Target, Zgc:110339 from Clupeocephala: MKFAVMSADVDNEQSVSSALQEVASIVGNEGLNCLINNAAIGNTTDLNTVTPEAMMKSFQVNTVAPLFVTKAFLPLLQTAAARSSGMGIHRAAVINVSSILGSITHNWAEGANFKSYAYRTSKAALNMVTRCLAADLGSDGILCMSLPRLGPDRHGGPL

Starting nanobody binder, numbered sequentially: QVQLVESGGGLVQAGGSLRLSCAASGFTSPIPAMRWYRQAPGKEREWVAAIFSNGGRIYYADSVKGRFTISRDNAKNTVYLQMNSLKPEDTAVYYCNVEVQISVYVLEDYWGQGTQVTVSA

Predicted structure:
């Protein structure tokens, strides 16, 4: 079973292409069983401190890159999916590491105390991207899900 | 009622050919992928080939590539497996498989009852 973990520095066309080439050479004709998008940049940008630039950078790394990494790796995931059956990481999966802070429902009372516009919206957008992927790729046997980060966010946010 | 019915199996000498068919009925939505598996006595069931409606994507197991050809007739919801240059190790029960996505995270598998292929030396 073959895993690939993508970090925050896989956020542009060249870095995605380089990562794809490296992973493709390792997995060969069996394909890729699990793609993990572990991209995260965080910040504490509240209403008074948020800027358009912080928003755009957060979206690029936390939302856009995971989608385009997934698109680039899709042929490898489809190859693995064709070779077995069922739904699960043993076959083919995209796991997007997200955050409870991206939950719209959780954004209330104590759940709203962490006031990061850029981070929270970028993770909510990632959750929607992941749901779109699940709807589009599920019939190929590719599981697409977002998981909250376990433990403290290393950029100073809560879980 | 969902049904998958395989046909075309039989006894053939090594080097010969057979064409398997699987007709799918009772499905309420388009079938995104149709697949062939096989199981030899005392062995685990193994994947053989898949054909996807999206993009016409076709995949083969290494052991059959170049000898077997999968195709489908979407109007009839029927998948075919043309098996050429048959070898004794191709002897198995061949199963048709369809997967249907019934919710975001759940696939439901449908299997035919299988058709026996026996390749004599």
């Amino acid at each position: 079973m073959k895993f690939a973990v993508m970090s925050a520095d896989v956020d542009n066309e060249q870095s995605v292409s380089s990562a794809l080439q490296e992973v493709a050479s390792i997995v060969g004709n069996e394909g890729l069983n699990c793609l993990i998008n572990n991209a995260a940049i965080g910040n504490t940008t509240d209403l008074n401190t948020v800027t358009p630039e912080a928003m755009m950078k957060s979206f690029q790394v936390n939302t856009v890159a995971p989608l385009f990494v997934t698109k680039a790796f899709l042929p490898l995931l489809q190859t693995a999916a064709a070779r077995s059956s069922g739904m699960g990481i043993h076959r083919a999966a995209v796991i997007n590491v997200s955050s409870i802070l991206g939950s719209i429902t959780h954004n209330w009372a104590e759940g709203a105390n962490f006031k990061s516009y850029a981070y929270r919206t970028s993770k909510a957008a990632l959750n929607m991207v992941t749901r779109c992927l699940a709807a589009d790729l599920g019939s190929d046997g590719i599981l697409c899900m977002s998981l909250p980060r376990l433990g403290p966010d290393r950029h100073g946010g809560p879980l | 009622q969902v049904q998958l019915v395989e046909s075309g199996g039989g006894l053939v000498q090594a080097g010969g050919s057979l064409r398997l068919s699987c007709a799918a009925s009772g499905f309420t939505s388009p079938i995104p992928a149709m697949r062939w598996y096989r199981q030899a006595p005392g062995k685990e069931r193994e994947w053989v080939a898949a054909i996807f409606s999206n993009g016409g994507r076709i995949y083969y197991a290494d052991s059959v590539k170049g000898r077997f050809t999968i195709s489908r007739d979407n109007a009839k919801n029927t998948v075919y497996l043309q098996m050429n240059s048959l070898k004794p190790e191709d002897t198995a029960v061949y199963y048709c498989n369809v997967e249907v996505q019934i919710s975001v995270y759940v696939l439901e598998d449908y299997w035919g009852q299988g058709t026996q292929v026996t390749v004599s030396a």

All structures and binding outcomes here are computed, not measured.

Q: Are the binder edits p.Pro32Ile and p.Leu107Tyr predicted to hurt binding?

A: Yes, so the starting design remains the incumbent, the best so far. In CDR1, Ile32 meets target Ser139 as proline did. In CDR3, the larger Tyr107 keeps target Met87 and reaches Gly138 and Gly141. However, binder Gln101 loses target Ser139 and binder Val104 loses target Arg131, which may outweigh the gains.

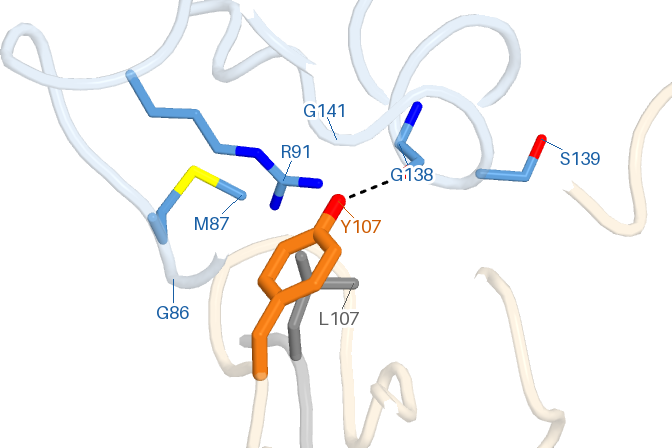
The edit p.Leu107Tyr near target Met87, Gly138 and Gly141, with the old side chain gray, the new orange and target residues blue. These views use one predicted model apiece and draw its polar contacts as dashes; only those that persist from model to model count as bonds in the text.

Q: Is p.Arg35Ser with p.Asp109Leu predicted to be better, worse or a tie?

A: Much worse, with no reliable pose. Serine is probably too short to replace the hydrogen bond from CDR1 Arg35 to the target's Ser84 backbone. CDR3 Asp109 only grazes target Ser85 and Gly86, but its edit may also contribute.

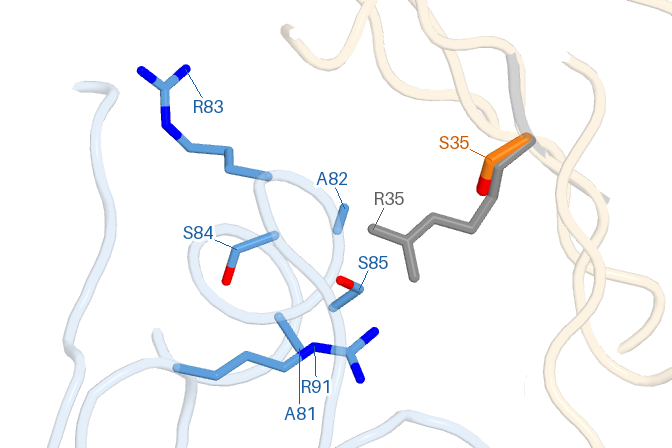
The edit p.Arg35Ser on the incumbent's pose, near target Ser84, Ser85 and Arg91.

Q: Are p.Pro32Lys, p.Tyr59Phe and p.Tyr105Phe predicted to strengthen or weaken binding?

A: To weaken it sharply, leaving the binder's placement uncertain. In the incumbent, Pro32 touches target Ser139, CDR2 Tyr59 lies against the target helix bearing Gln78, Thr79 and Ala82, and CDR3 Tyr105 meets target Leu143. The effects of adding a charge and removing two hydroxyls cannot be separated.

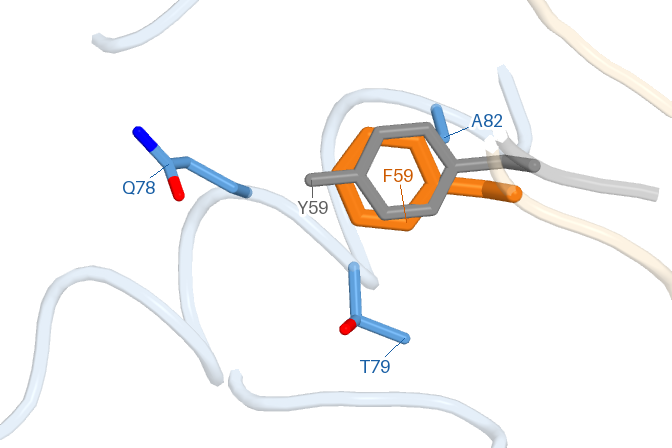
The edit p.Tyr59Phe beside target Gln78, Thr79 and Ala82.

Q: Do p.Phe52Tyr, p.Arg57Lys and p.Tyr59Gln hurt predicted binding?

A: Yes, they do. In the incumbent's CDR2, Phe52 rests on target Asp140 and Arg57 forms a salt bridge with it. The variant sits differently, with Gln59 against target Pro152, Tyr52 just brushing it and Lys57 lacking a stable partner. The original trio probably helps set the orientation.

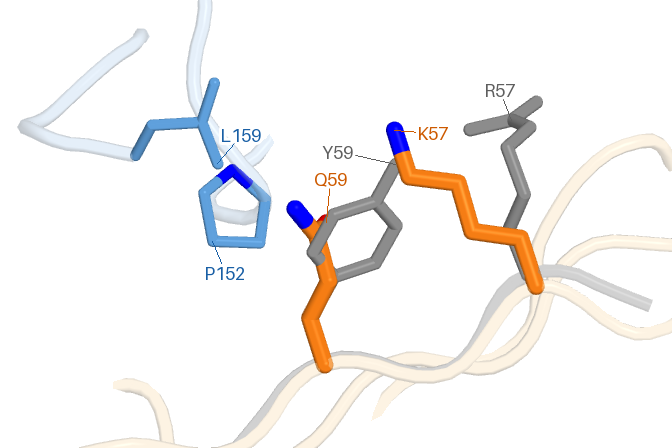
The edits p.Tyr59Gln and p.Arg57Lys near target Pro152 and Leu159, with the old binder overlaid on the new pose.

Q: Better, worse or tie: what is the prediction for p.Arg35Leu with p.Tyr105Trp?

A: Far worse, and no convincing complex forms. Leucine cannot supply arginine's hydrogen bond to the target's Ser84 backbone, and the bulkier tryptophan may fit poorly against target Leu143.

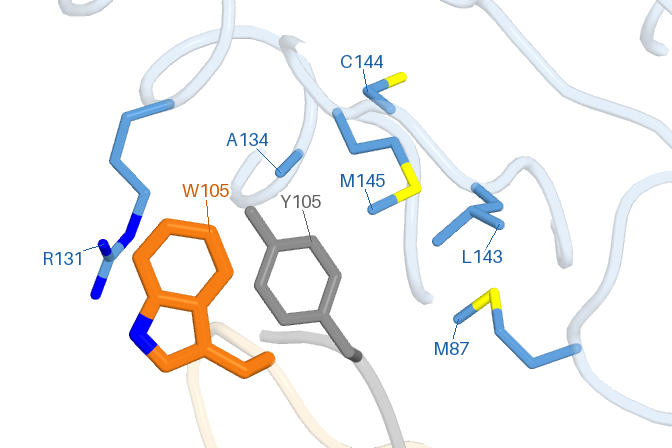
The edit p.Tyr105Trp on the incumbent's pose, near target Leu143 and Met145.

Q: Are p.Asn54Lys, p.Val104Pro and p.Val106Glu expected to strengthen or weaken binding?

A: To strengthen it, and this variant becomes the incumbent. In CDR2, Lys54 brushes target Asp136 and Ser139, where asparagine had no lasting contact. In CDR3, Pro104 retains target Arg131 and Glu106 still only grazes target Met87. Binder Phe52 and Tyr105 gain target Ala82 and Met145, respectively. Lysine may suit the acidic surroundings and proline may steady the loop, though neither is tested alone.

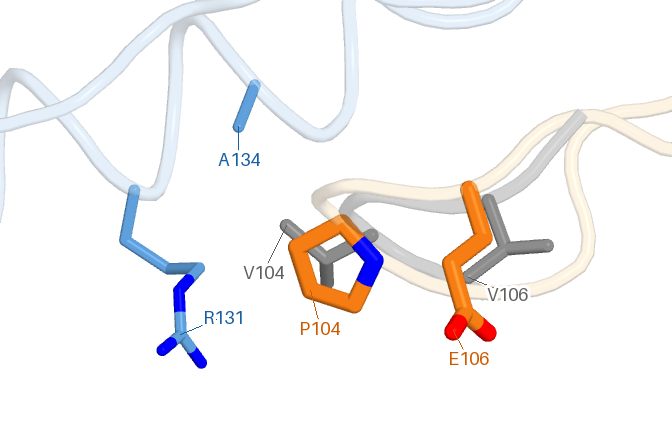
The edits p.Val104Pro and p.Val106Glu with target Arg131 and Ala134.

Q: Do p.Phe52Leu, p.Glu106Pro and p.Leu107Ile hurt modelled binding?

A: Yes, severely, and the pose is unresolved. Leu52 removes a ring that lies against target Ala82 and Asp140. Proline and branched isoleucine may also constrain CDR3 awkwardly beside target Met87.

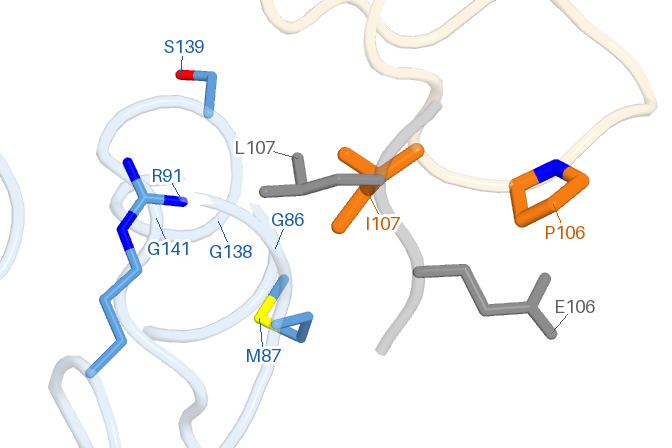
The edits p.Leu107Ile and p.Glu106Pro on the incumbent's pose, near target Gly86 and Met87.

Q: Is the variant with p.Arg35Glu, p.Tyr59Ser and p.Tyr105Val computed as better, worse or tied?

A: Much worse, without a dependable pose. Binder Arg35 sits near target Arg91, so reversing its charge looks attractive, but glutamate cannot donate its hydrogen bond to the target backbone. The other edits strip aromatic rings from the target's Ala82 helix and from Leu143 and Met145, so the cause may be shared.

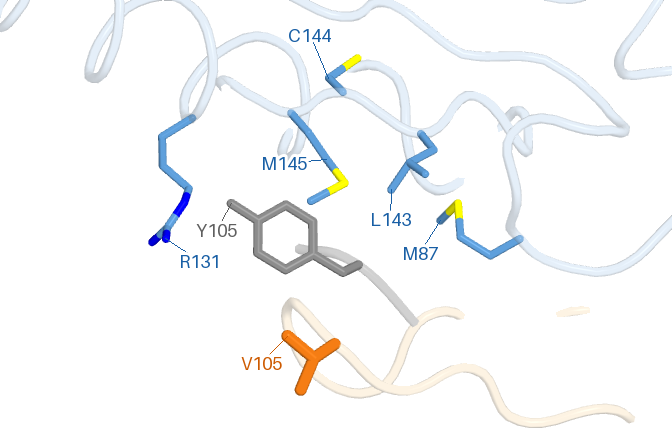
The edit p.Tyr105Val on the incumbent's pose, near target Leu143 and Met145.

Q: Do p.Phe52Pro, p.Arg57Lys and p.Tyr59Phe strengthen or weaken predicted binding?

A: They weaken it greatly. Phe59 keeps tyrosine's helix contacts, but neither Pro52 nor Lys57 holds the target steadily. The lost packing and salt bridge at target Asp140 are the likelier cause: keeping a positive charge does not guarantee keeping its partner.

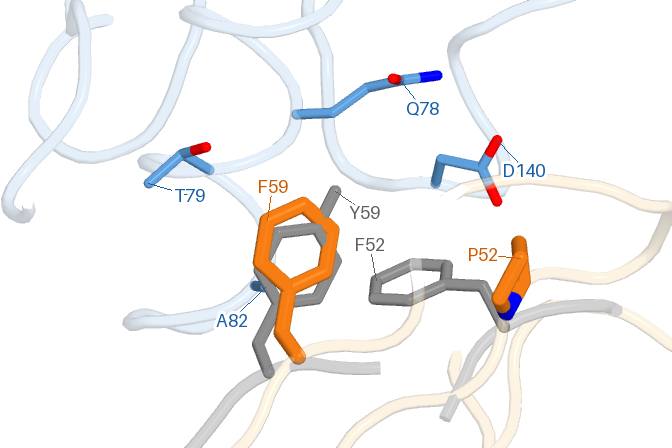
The edits p.Tyr59Phe and p.Phe52Pro with target Gln78, Ala82 and Asp140.

Q: Are p.Arg35Ser, p.Ala50Ile and p.Lys54Asn expected to hurt binding?

A: Yes. In CDR2, Ile50 makes fuller contact with target Ala82 than alanine did, but binder Phe52 loses that same residue. Ser35 and Asn54 find no steady partners, so the added bulk apparently cannot offset the lost contacts.

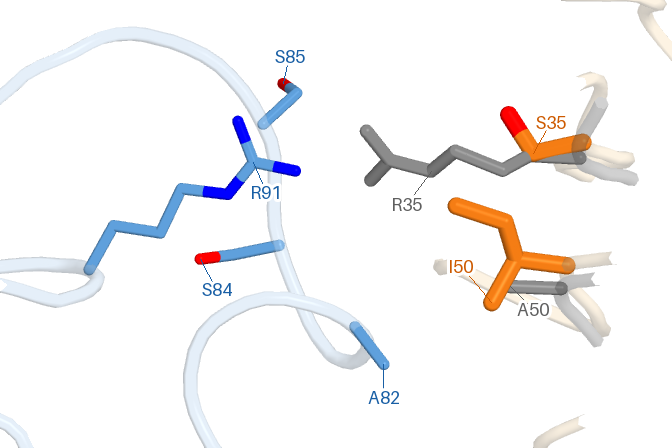
The edits p.Arg35Ser and p.Ala50Ile with target Ala82, Ser84 and Ser85.

Q: Better, worse or tie: how is p.Gln101Glu with p.Asp109Glu predicted to fare?

A: A tie, so the incumbent stays. In CDR3, Glu101 keeps a hydrogen bond to the target's Ser139 backbone but loses Ala134 and Gly138. Glu109, longer than aspartate, gains a hydrogen bond to target Ser85. Neighbouring contacts shift, and the gains and losses seem to cancel.

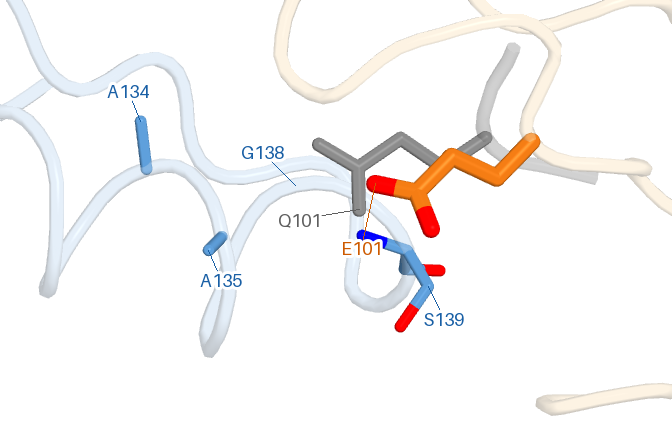
The edit p.Gln101Glu with target Ala134, Gly138 and Ser139.

Q: Is p.Phe52Val with p.Lys54Asn predicted to strengthen or weaken binding?

A: To weaken it substantially. Both new residues touch target Asp140, but the small Val52 misses target Ala82. Binder Arg57 trades its salt bridge with target Asp140 for a hydrogen bond to Gln78, suggesting that Phe52 may help position it.

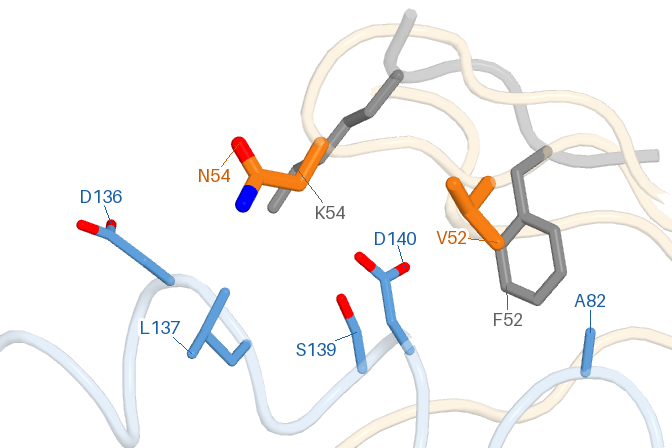
The edits p.Lys54Asn and p.Phe52Val with target Ala82, Asp136 and Asp140.

Q: Do p.Pro32Leu and p.Leu107Ser hurt predicted binding?

A: No, they help, and both enter the incumbent. Leu32 keeps target Ser139 and extends to Gly141, while the smaller Ser107 still meets target Met87. Binder Arg35 and Phe52 gain target Ala81, and binder Ala50 settles against target Ala82, although binder Gln101 loses its hydrogen bonds to the target backbone. Redistributing bulk may seat the binder better against the helix.

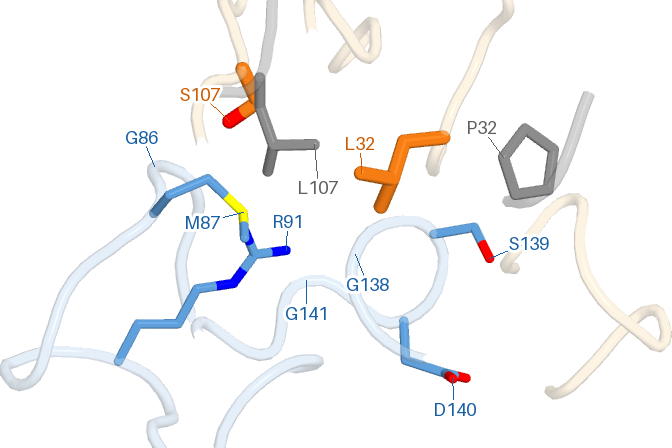
The edits p.Leu107Ser and p.Pro32Leu with target Met87, Ser139 and Gly141.

Q: Is p.Tyr59Pro with p.Ser107Gly modelled as better, worse or a tie?

A: Far worse, with no trustworthy placement. Proline removes the ring covering target Gln78, Thr79 and Ala82 and may distort the binder's backbone. Glycine may loosen CDR3 beside target Met87.

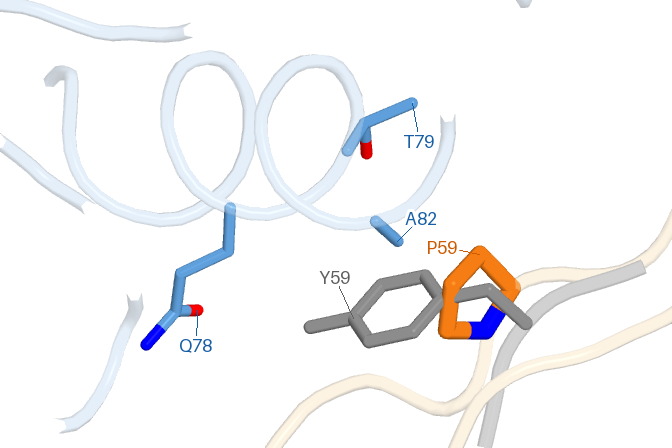
The edit p.Tyr59Pro beside target Gln78, Thr79 and Ala82.

Q: Do p.Phe52Ala and p.Glu99His strengthen or weaken computed binding?

A: They weaken it drastically, and no clear pose emerges. The incumbent's CDR3 Glu99 forms a salt bridge with target Arg91 and a hydrogen bond to the Gly86 backbone, a pairing histidine is unlikely to reproduce. Alanine also lacks the ring that spans target Ala81, Ala82 and Asp140.

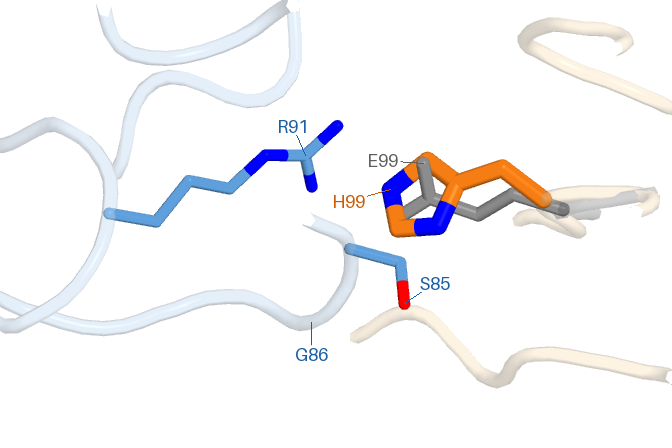
The edit p.Glu99His on the incumbent's pose, near target Ser85, Gly86 and Arg91.

Q: Are p.Arg35Tyr, p.Phe52Glu and p.Tyr59Asn predicted to hurt binding?

A: Yes, badly, leaving the pose in doubt. The incumbent's Arg35 hydrogen-bonds to the target backbone at Ala81, Ala82 and Ser84, a network tyrosine probably cannot match. Glu52 would bring negative charge toward target Asp140, and Asn59 offers the helix less surface.

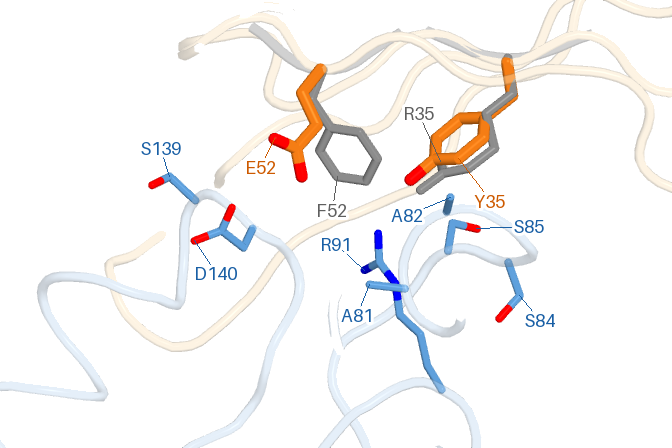
The edits p.Arg35Tyr and p.Phe52Glu on the incumbent's pose, near target Ala82, Ser84 and Asp140.

Q: Better, worse or tie: what is predicted for p.Leu32Asn, p.Lys54Leu and p.Asn97Glu?

A: Worse. In the current incumbent, Lys54 forms a salt bridge with target Asp140 and a hydrogen bond to the Asp136 backbone. Leucine makes neither, a plausible cost, and Asn32 loses target Gly141. CDR3 Glu97 gains a hydrogen bond to target Ser85, but binder Asp109 loses its own.

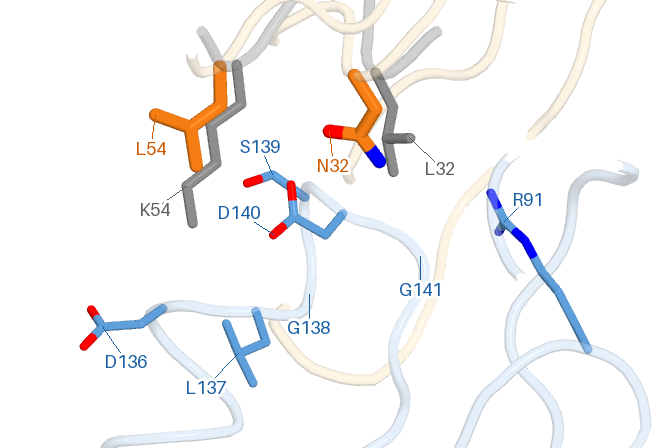
The edits p.Leu32Asn and p.Lys54Leu with target Asp136, Asp140 and Gly141.

Q: Which design comes out best overall?

A: The one carrying p.Pro32Leu, p.Asn54Lys, p.Val104Pro, p.Val106Glu and p.Leu107Ser. It is predicted to bind far better than the start, with a confidently modelled interface.

Its sequence: QVQLVESGGGLVQAGGSLRLSCAASGFTSPILAMRWYRQAPGKEREWVAAIFSKGGRIYYADSVKGRFTISRDNAKNTVYLQMNSLKPEDTAVYYCNVEVQISPYESEDYWGQGTQVTVSA

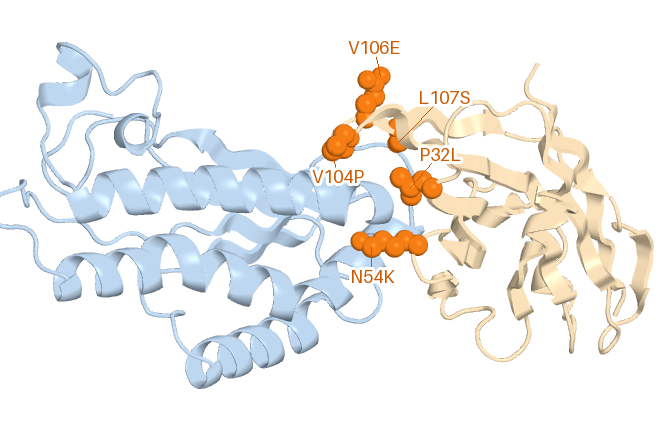
The final complex, with the target pale blue, the binder pale orange and side chains differing from the start as orange spheres.

Q: What does this target want from a binder?

A: The predictions favor aromatic side chains against the target helix around Ala82, supplied by binder Phe52, Tyr59 and framework Trp47. They favor positive binder residues, Lys54 and Arg57, around target Asp140. Along the target's Ser84 to Arg91 loop, they favor binder Arg35 for hydrogen bonds to the backbone and an acidic Glu99 for the salt bridge.

Binder Leu32 with a small Ser107 is favored as a pair, and Pro104 and Glu106 are favored together with Lys54, so none earns individual credit. The predictions argue against replacing binder Arg35, Phe52, Arg57, Tyr59, Glu99 or Tyr105. Every variant that does so fares worse, even with similar side chains, although each also carries other edits.